# Mutating a nanobody against a PTS EIIA domain

The starting design was a 124-residue nanobody modelled against a PTS EIIA type-2 domain-containing protein from a Planctomycetota bacterium. Every structure and outcome here is a prediction, with no affinity measurement behind it.

Target: MSTLADLILPQHVAWLETRSKSEALSQLLQRLSQSRAVKDEAALRNAVLAREVLMSTGIGYGVAVPHAKIPTVESFVVAIGISPDGIDYTSAIDDAPVRLVVMIAGPDRAQEGYLTLLSTLMRFIKSEKGKILSSTTPEDVARLGRRYPVDLPPGALPAQPRSA

Starting nanobody: QVQLVESGGGLVQPGGSLRLSCAASGFTLSHYNTAWFRQAPGKEREGVSWLYAFFGITTYVDSVKDRFTISRHNANNTVYLQMNMLKPEDTAIYYCAAREILGGDRPEGTFAYWGQGTQVTVSS

This is the structural model for those sequences.
């Protein structure tokens, strides 16, 4: 049984020491691009930024979910950014500074897998936001994902991660 | 395929109540933000209420705040609009609309799927 821990790897977790939305997104894009599933870093960056400019992904209560589905991402990958002081994310549903950024990259032809992943991420964020925000190591954040089974089609998950 | 079907409209006296239903098929409501819009004769269509599915956040236009309540019942995959203390100004065709929670490929405030509408008439 795959879990969110197969998608949220320690190297994909970052503490964001910036209030800048653009710098925060750039740091998370750099983390996601370390995954073998990301075959074209520039394409992923352009897609995430273009979608964010079109419509903010701030979803309220200090959470944003920047994302892209493109052909050059072979399987789903997730990055988590933590900003205790908050990011000026503008155009969020409410006016709260964003303290938790969950970035999703995936294949453009995996709509069913995307919806399954999103459903599981919604439960994860709702239940674990406090623990994520109070965590002090990437490993502790990634470990929280072990409790969240994710039923994705074969080939929608990345190869098993290598520990850092 | 996403389908939205509204029901529950009708004729009601001022001060009365109606509950509109929007039954969804072809998707799970937890993956979509939903909204109610209305269009009165001679006016542009306007948003009335929104349900942002990720956290269950609801919002309302000021003119219906405290009178209308949007809600979701996952068991029957339906969104409701409870309309209380109805006024003649609420007379309109009411539309249910949906977009993916993270549908950033559409301009903010736009919706991909729409129902056919249900008439609400508030008249003595």
């Amino acid at each position: 049984m795959s879990t969110l821990a197969d998608l949220i790897l320690p190297q994909h977790v970052a503490w964001l020491e910036t209030r800048s939305k653009s710098e925060a997104l750039s740091q998370l894009l750099q983390r996601l691009s370390q995954s073998r599933a990301v075959k074209d870093e520039a394409a992923l960056r352009n897609a995430v930024l273009a979608r964010e400019v079109l419509m903010s992904t701030g979803i309220g209560y200090g959470v944003a979910v920047p994302h892209a589905k493109i052909p050059t991402v072979e399987s789903f990958v997730v990055a988590i950014g933590i900003s205790p002081d908050g990011i000026d994310y503008t155009s969020a549903i409410d006016d709260a500074p964003v303290r938790l950024v969950v970035m999703i990259a995936g294949p453009d032809r995996a709509q069913e897998g995307y919806l399954t992943l999103l459903s599981t991420l919604m439960r994860f964020i709702k239940s674990e936001k406090g623990k994520i925000l109070s965590s002090t190591t990437p490993e502790d954040v990634a470990r929280l994902g072990r409790r969240y089974p994710v039923d994705l089609p074969p080939g929608a998950l990345p190869a098993q991660p290598r520990s850092a | 395929q996403v389908q939205l079907v509204e029901s529950g409209g009708g004729l009601v006296q001022p001060g009365g109540s109606l509950r509109l239903s929007c039954a969804a098929s072809g998707f799970t409501l937890s993956h979509y933000n939903t909204a109610w819009f209305r269009q009165a004769p001679g006016k542009e269509r306007e948003g009335v209420s929104w349900l942002y599915a990720f956290f269950g956040i609801t919002t309302y236009v000021d003119s219906v705040k405290d009178r209308f309540t949007i809600s979701r019942h996952n068991a029957n995959n339906t969104v409701y609009l409870q309309m209380n203390m109805l006024k003649p100004e609420d007379t309109a065709i009411y539309y249910c609309a949906a977009r993916e929670i993270l549908g950033g490929d559409r301009p903010e405030g736009t919706f991909a799927y729409w129902g056919q509408g249900t008439q609400v008439t508030v008249s003595s």

Numbering runs sequentially along each chain, without an antibody scheme. In the nanobody's CDR2, Phe54 and Phe55 covered a largely hydrophobic target patch around Ile59, while Tyr52 and Ile57 met target Ile93. In CDR3, Ile101 and Leu102 rested on target Leu118, Glu100 hydrogen-bonded to target Gln111, and Glu108 lay against target Met55.

Each variant was built on the best design so far, the incumbent, and compared with it. Mutated residues always belong to the nanobody, and the partners they touch belong to the target.

## Ser30→Glu, Phe54→Leu, Glu100→Asp, Ala112→Ser

Phe54 packed against target Ile59, Met122 and Ile125, and Glu100 bonded to Gln111. Ser30 grazed Met122, while Ala112 had no steady partner. The set was computed to be unfavorable, and no reliable pose emerged. Leucine may have underfilled the ring's space, though any of the four mutations could be responsible.

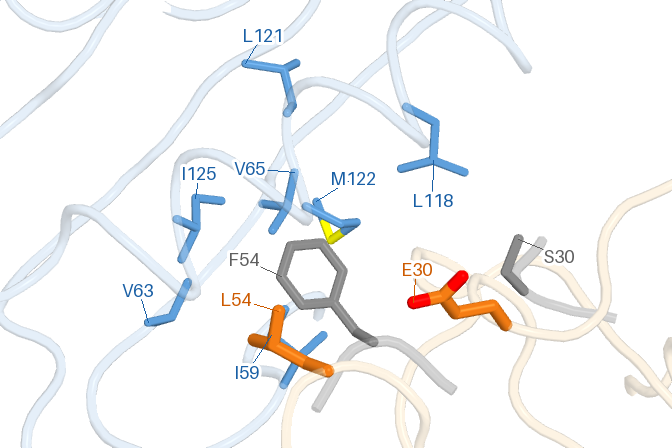
Phe54→Leu and Ser30→Glu near target Ile59, Met122 and Ile125, with old side chains gray, new ones orange and target residues blue. These views use one predicted model apiece and draw its polar contacts as dashes; the text follows the consensus of the predictions, so the two can differ.

## Tyr52→Asp, Phe54→Asn, Arg99→Lys, Ile101→Val

Tyr52 leaned on target Ile93, Phe54 and Ile101 shared Met122, and Arg99 brushed Met55. This variant was predicted to be deleterious. Its placement was uncertain, plausibly because two aromatic rings facing greasy surface had become small polar groups.

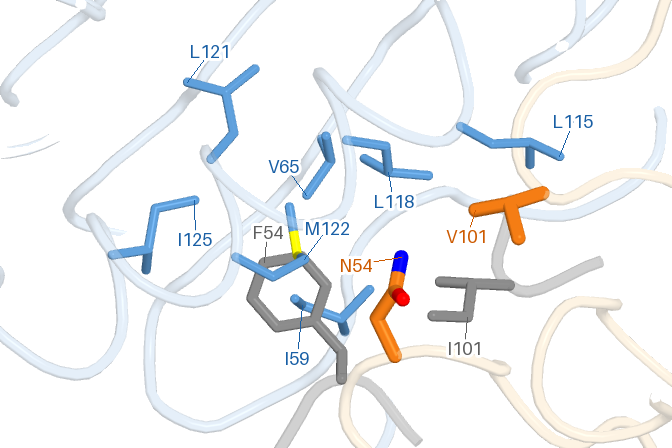
Phe54→Asn and Ile101→Val with target Ile59, Leu118 and Met122.

## Tyr52→Asn, Gly104→Ala, Arg106→Leu, Glu108→Ser

Tyr52 and Glu108 rested on target Ile93 and Met55, respectively. Gly104 skimmed Arg51 and His67, and Arg106 skimmed Leu54 and Met55. Together the mutations were computed to be unfavorable. The nanobody found no convincing pose, perhaps because both packing side chains had shrunk.

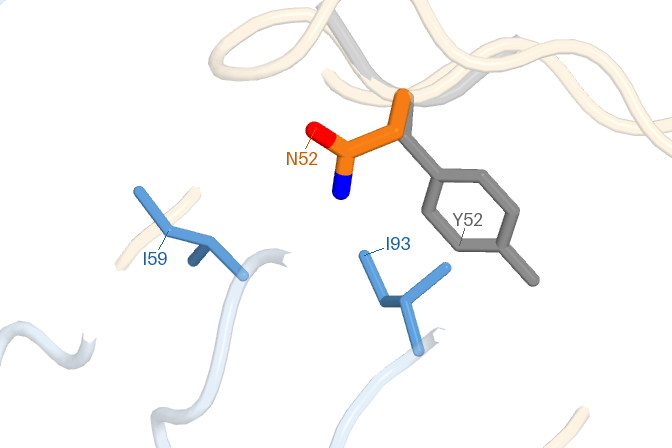
Tyr52→Asn beside target Ile59 and Ile93, with the variant laid onto the incumbent's pose.

## Arg106→Val

Arg106 made only glancing contact with target Leu54 and Met55. Valine here was predicted to be deleterious and left the pose unresolved. Such light contacts do not explain the result.

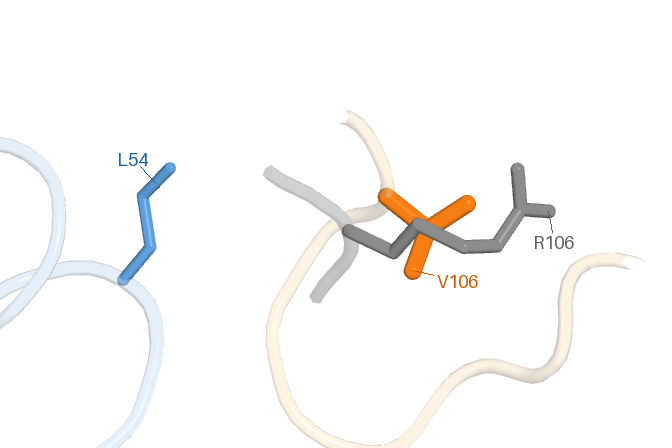
Arg106→Val next to target Leu54.

## Arg99→Gly

Arg99, in CDR3, just reached target Met55. Its replacement was computed to be strongly favorable, and this variant became the incumbent.

Gly99 had no steady target contact, but the pose shifted. Binder Glu100 gained a salt bridge to target Arg51, and Gly104 formed backbone-to-backbone hydrogen bonds with target Ser56 and Ala92. In exchange, Ile101 left target Leu118, Leu102 lost its backbone bond to His67, and Glu108 came off Met55. Removing a bulky side chain and freeing the backbone probably let CDR3 settle into a better fit.

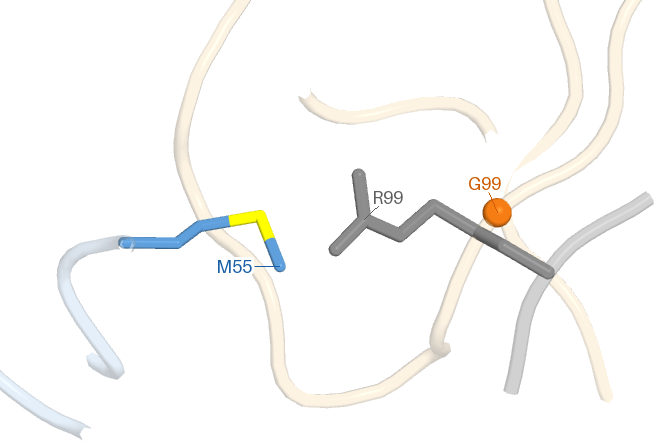
Arg99→Gly near target Met55.

## Tyr52→Trp

Tyr52 still sat against target Ile93. The larger ring was predicted to be strongly deleterious, even though it reached Ala92 as well as Ile93. The contacts offer no explanation, and touching more of the target was evidently not enough.

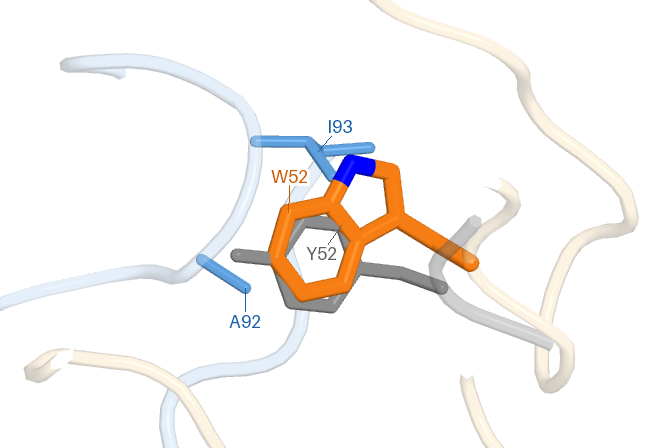
Tyr52→Trp beside target Ala92 and Ile93.

## Ile101→Val

In the incumbent, Ile101 packed on target Met122 alone. Shortening it by one carbon was computed to be unfavorable. Valine touched both Leu118 and Met122, so no lost partner accounts for this, though isoleucine may have filled the space more snugly.

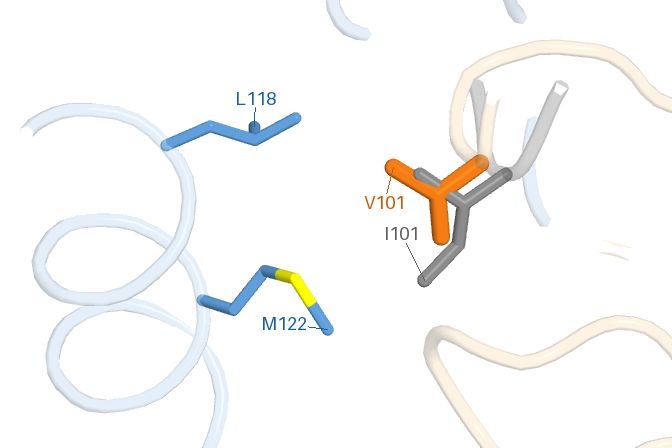
Ile101→Val against target Leu118 and Met122.

## Phe54→Arg, Leu102→Ile, Gly104→Tyr, Asp105→Asn

Phe54 now also touched target Lys126, with a backbone hydrogen bond. Leu102 packed on Val65, His67 and Leu118 and bonded through its backbone to Arg51. Gly104 bonded to Ser56 and Ala92, while Asp105 lay on Met55 and bonded to Ser56's backbone.

The prediction was strongly deleterious, with no dependable pose. A positive charge in the hydrophobic patch and a ring at a close backbone contact are both plausible causes.

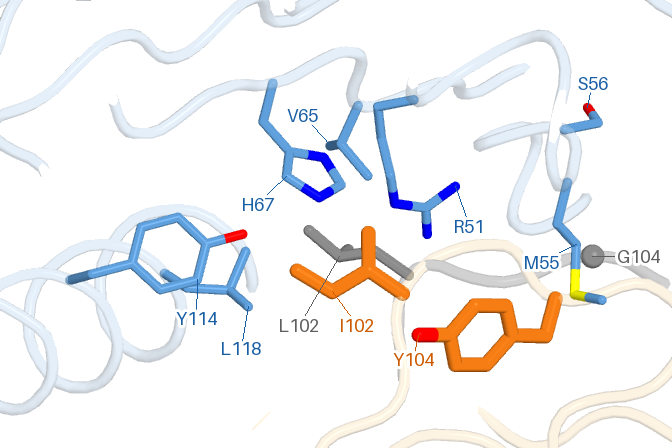
Leu102→Ile and Gly104→Tyr among target Arg51, Ser56, Val65, His67 and Leu118.

## His31→Phe, Tyr52→Trp, Phe55→Trp, Thr110→Ala

His31, in CDR1, had no steady partner. Tyr52 met target Ile93, Thr110 met Met55, and Phe55 spanned Ile59, Gly60, Tyr61, Val63 and Lys126. This combination was predicted to be beneficial, and all four mutations were carried forward.

Phe31 made new contact with target Leu115 and Ser119. Trp55 kept most of the old packing and added hydrogen bonds to the backbone of Ile59 and Gly60, chemistry that phenylalanine's ring cannot offer. Trp52 touched Ala92 and Ile93, Ala110 only grazed Met55, and binder Asp105 lost its bond to Ser56. Since Trp52 had fared badly alone, the other mutations probably offset or accommodated it.

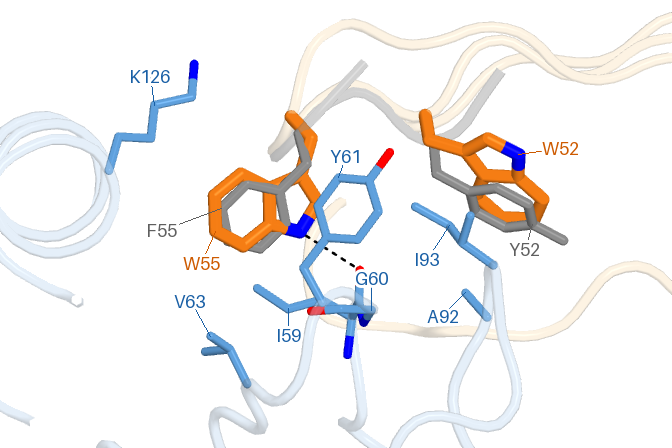
Phe55→Trp and Tyr52→Trp with target Ile59, Gly60, Tyr61, Ala92 and Ile93.

## Phe31→Gln, Trp52→Gly, Phe54→Tyr, Gly103→Leu

The three aromatics covered target Leu115, Ile93 and the Ile59 patch, respectively, while Gly103 brushed Met55 and Ser56. Changing all four was computed to be strongly unfavorable. No trustworthy pose remained, likely in part because two rings had been removed.

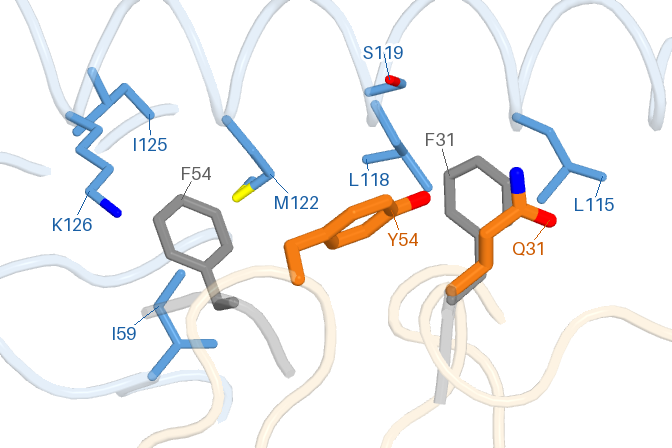
Phe54→Tyr and Phe31→Gln near target Ile59, Leu115, Ser119 and Met122.

## Phe54→Ile, Trp55→Asp, Gly104→Ile, Ala110→Leu

Phe54 and Trp55 shared target Ile59 and Lys126, Gly104 bonded to Ser56, and Ala110 grazed Met55. The variant was predicted to be highly deleterious and could not be placed reliably. Losing both rings, one to a charge, would be expected to leave the hydrophobic patch poorly covered.

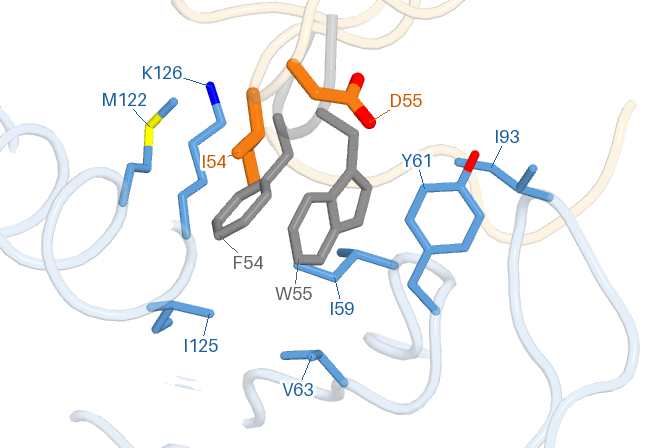
Phe54→Ile and Trp55→Asp by target Ile59, Tyr61 and Met122, with the variant laid onto the incumbent's pose.

## Trp52→Phe, Phe54→Leu, Ile57→Leu, Leu102→Thr

Trp52 and Ile57 met target Ile93, with Trp52 also on Ala92 and Ile57 on Tyr61. Phe54 filled its patch, and Leu102 spanned Arg51, Val65, His67 and Leu118. These mostly conservative swaps were computed to be strongly unfavorable.

Phe52 lost Ala92, Leu54 lost Ile125 and Lys126, Leu57 barely reached its partners, and Thr102 lost Val65 and the Arg51 bond. A new backbone bond from binder Gly104 to target Ile93 apparently could not make up for the thinner packing.

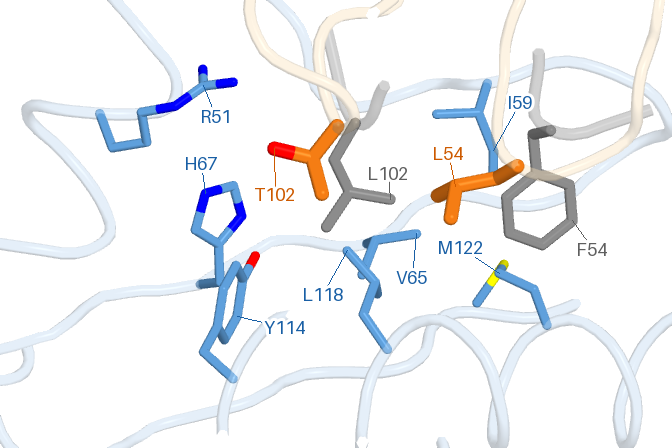
Leu102→Thr and Phe54→Leu among target Ile59, Val65, His67, Leu118 and Met122.

## Phe54→Tyr, Glu100→Leu, Gly103→Asp, Gly104→Ser

Phe54 occupied the Ile59 patch, Glu100 paired with target Arg51, Gly103 skimmed Met55 and Ser56, and Gly104 bonded to Ser56. A strongly deleterious prediction followed, without a credible pose. Leucine cannot form the salt bridge, and replacing both glycines may have strained the loop.

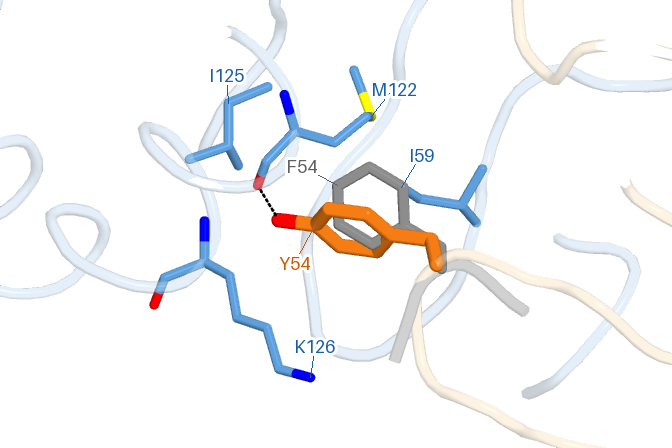
Phe54→Tyr with target Ile59, Met122, Ile125 and Lys126.

## Phe31→Gln, Phe54→Asp, Leu102→Ile, Gly104→Lys

Phe31, Phe54 and Leu102 covered the surface around target Leu115, Met122 and Val65, respectively, and Gly104 held Ser56. This set was computed to be very unfavorable, and its docking was uncertain. Polar groups probably made poor substitutes for the two rings.

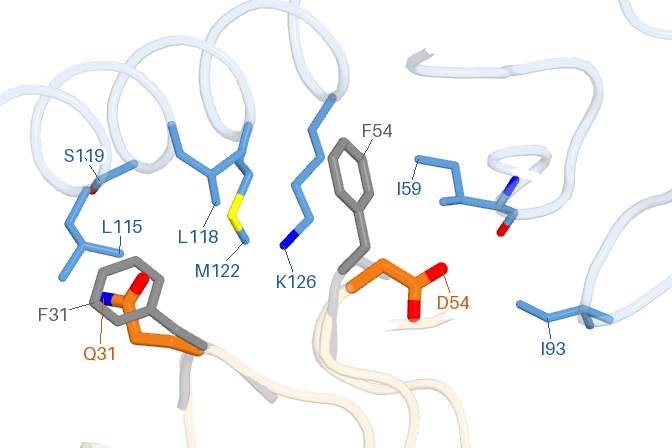
Phe54→Asp and Phe31→Gln near target Ile59, Leu115 and Met122, with the variant laid onto the incumbent's pose.

## Tyr32→His, Ile57→Thr, Glu100→Asp, Asp105→Gly

Tyr32 had no steady partner, Ile57 packed on target Tyr61 and Ile93, Glu100 paired with Arg51, and Asp105 grazed Met55. The four were predicted to be beneficial together and gave a new incumbent.

Asp100 kept the salt bridge, and binder Phe31 extended onto target Leu118. His32 stayed without a steady contact, Thr57 only brushed Tyr61 and Ile93, and Gly105 brushed Ala92. A shorter acid and an extra glycine may have eased CDR3's fit, but no mutation can be singled out.

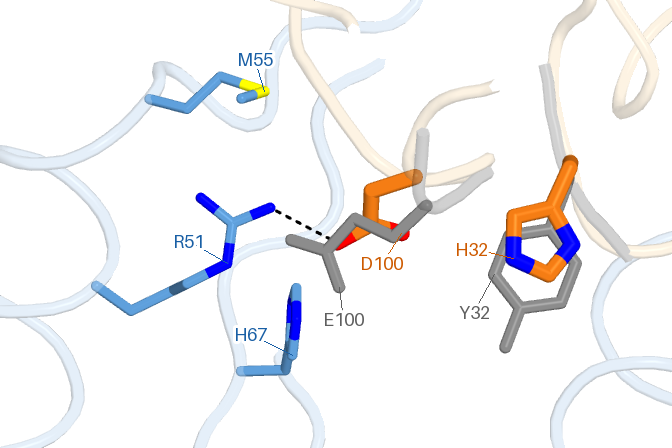
Glu100→Asp and Tyr32→His with target Arg51, Met55 and His67.

## Phe54→Trp, Leu102→Thr, Gly103→Glu, Gly105→Val

Phe54 and Leu102 held their patches around target Ile59 and Val65. Gly103 lightly touched Arg51, Met55 and their neighbors, and Gly105 grazed Ala92. The outcome was computed to be strongly unfavorable.

Trp54 spread onto Val65 and Leu118, which Thr102 vacated, but lost the Lys126 bond. Glu103 took over the Arg51 salt bridge from binder Asp100, and Phe31 left Leu118. Val105 packed on Met55, and binder Gly104 and Arg106 bonded to Ala92's backbone. The new contacts seem to have come at the expense of a better arrangement.

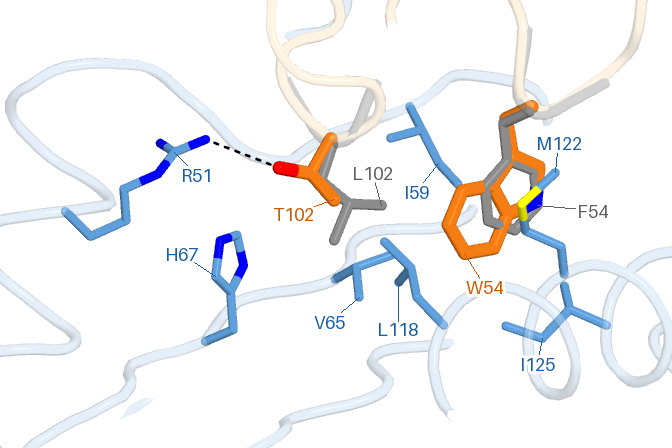
Leu102→Thr and Phe54→Trp among target Arg51, Ile59, Val65, His67 and Leu118.

## Phe54→Leu, Gly103→Arg, Arg106→Ile, Gly109→Glu

Phe54 packed on target Ile59, Met122 and Ile125, and Arg106 bonded to Ile93's backbone. Gly103 lay near Arg51, and Gly109 near Met55. This variant was predicted to be strongly deleterious.

Leu54 lost Ile59 and Ile125, Ile106 only brushed Ala92, and Glu109 still just grazed Met55. Arg103 put a positive charge beside target Arg51, and binder Asp100's salt bridge disappeared. Leu102 gained Met122, but Phe31 lost Leu115 and Trp55 lost its packing on Lys126. Repulsion and weaker packing probably both contributed.

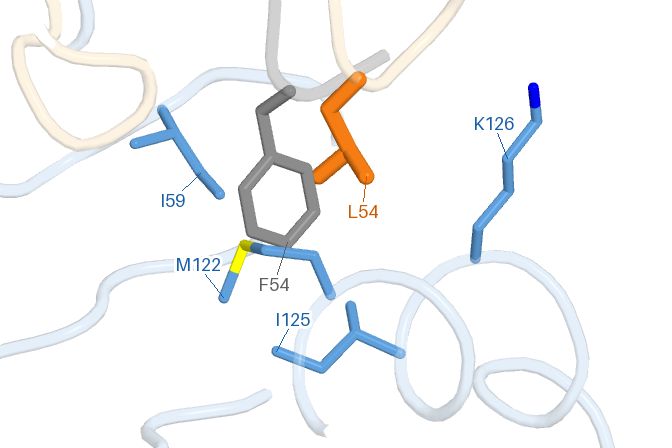
Phe54→Leu with target Ile59, Met122, Ile125 and Lys126.

## The final design

The best design combined Arg99→Gly with His31→Phe, Tyr52→Trp, Phe55→Trp and Thr110→Ala, followed by Tyr32→His, Ile57→Thr, Glu100→Asp and Asp105→Gly. It was computed to be far more favorable than the start, with a confidently modelled interface.

Final nanobody: QVQLVESGGGLVQPGGSLRLSCAASGFTLSFHNTAWFRQAPGKEREGVSWLWAFWGTTTYVDSVKDRFTISRHNANNTVYLQMNMLKPEDTAIYYCAAGDILGGGRPEGAFAYWGQGTQVTVSS

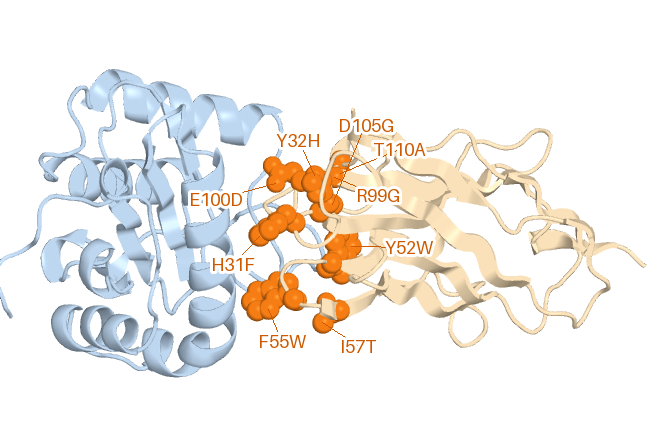
The final complex, with the target pale blue, the nanobody pale orange and side chains that differ from the start as orange spheres.

## What this target wants

The predictions favor aromatic cover for the target's hydrophobic surface: binder Phe54 on Ile59, Met122 and Ile125, Trp55 on Tyr61 and Val63 with a hydrogen bond to Ile59's backbone, and Phe31 on Leu115 and Leu118. Trp52 covered target Ile93, but was deleterious when introduced alone.

In CDR3, they favor Ile101 on target Met122, Leu102 against Val65, His67 and Leu118, and an acid at position 100 facing Arg51. Binder Arg106 added a hydrogen bond to Ile93's backbone. Glycine at 99 gave the only gain traceable to one mutation, probably by letting the loop resettle.

They disfavor a positive charge beside target Arg51 and small polar or charged groups in place of the interface rings. Every variant replacing binder Phe54, Leu102, Gly103 or Gly104 fared worse, although none of those positions was changed alone.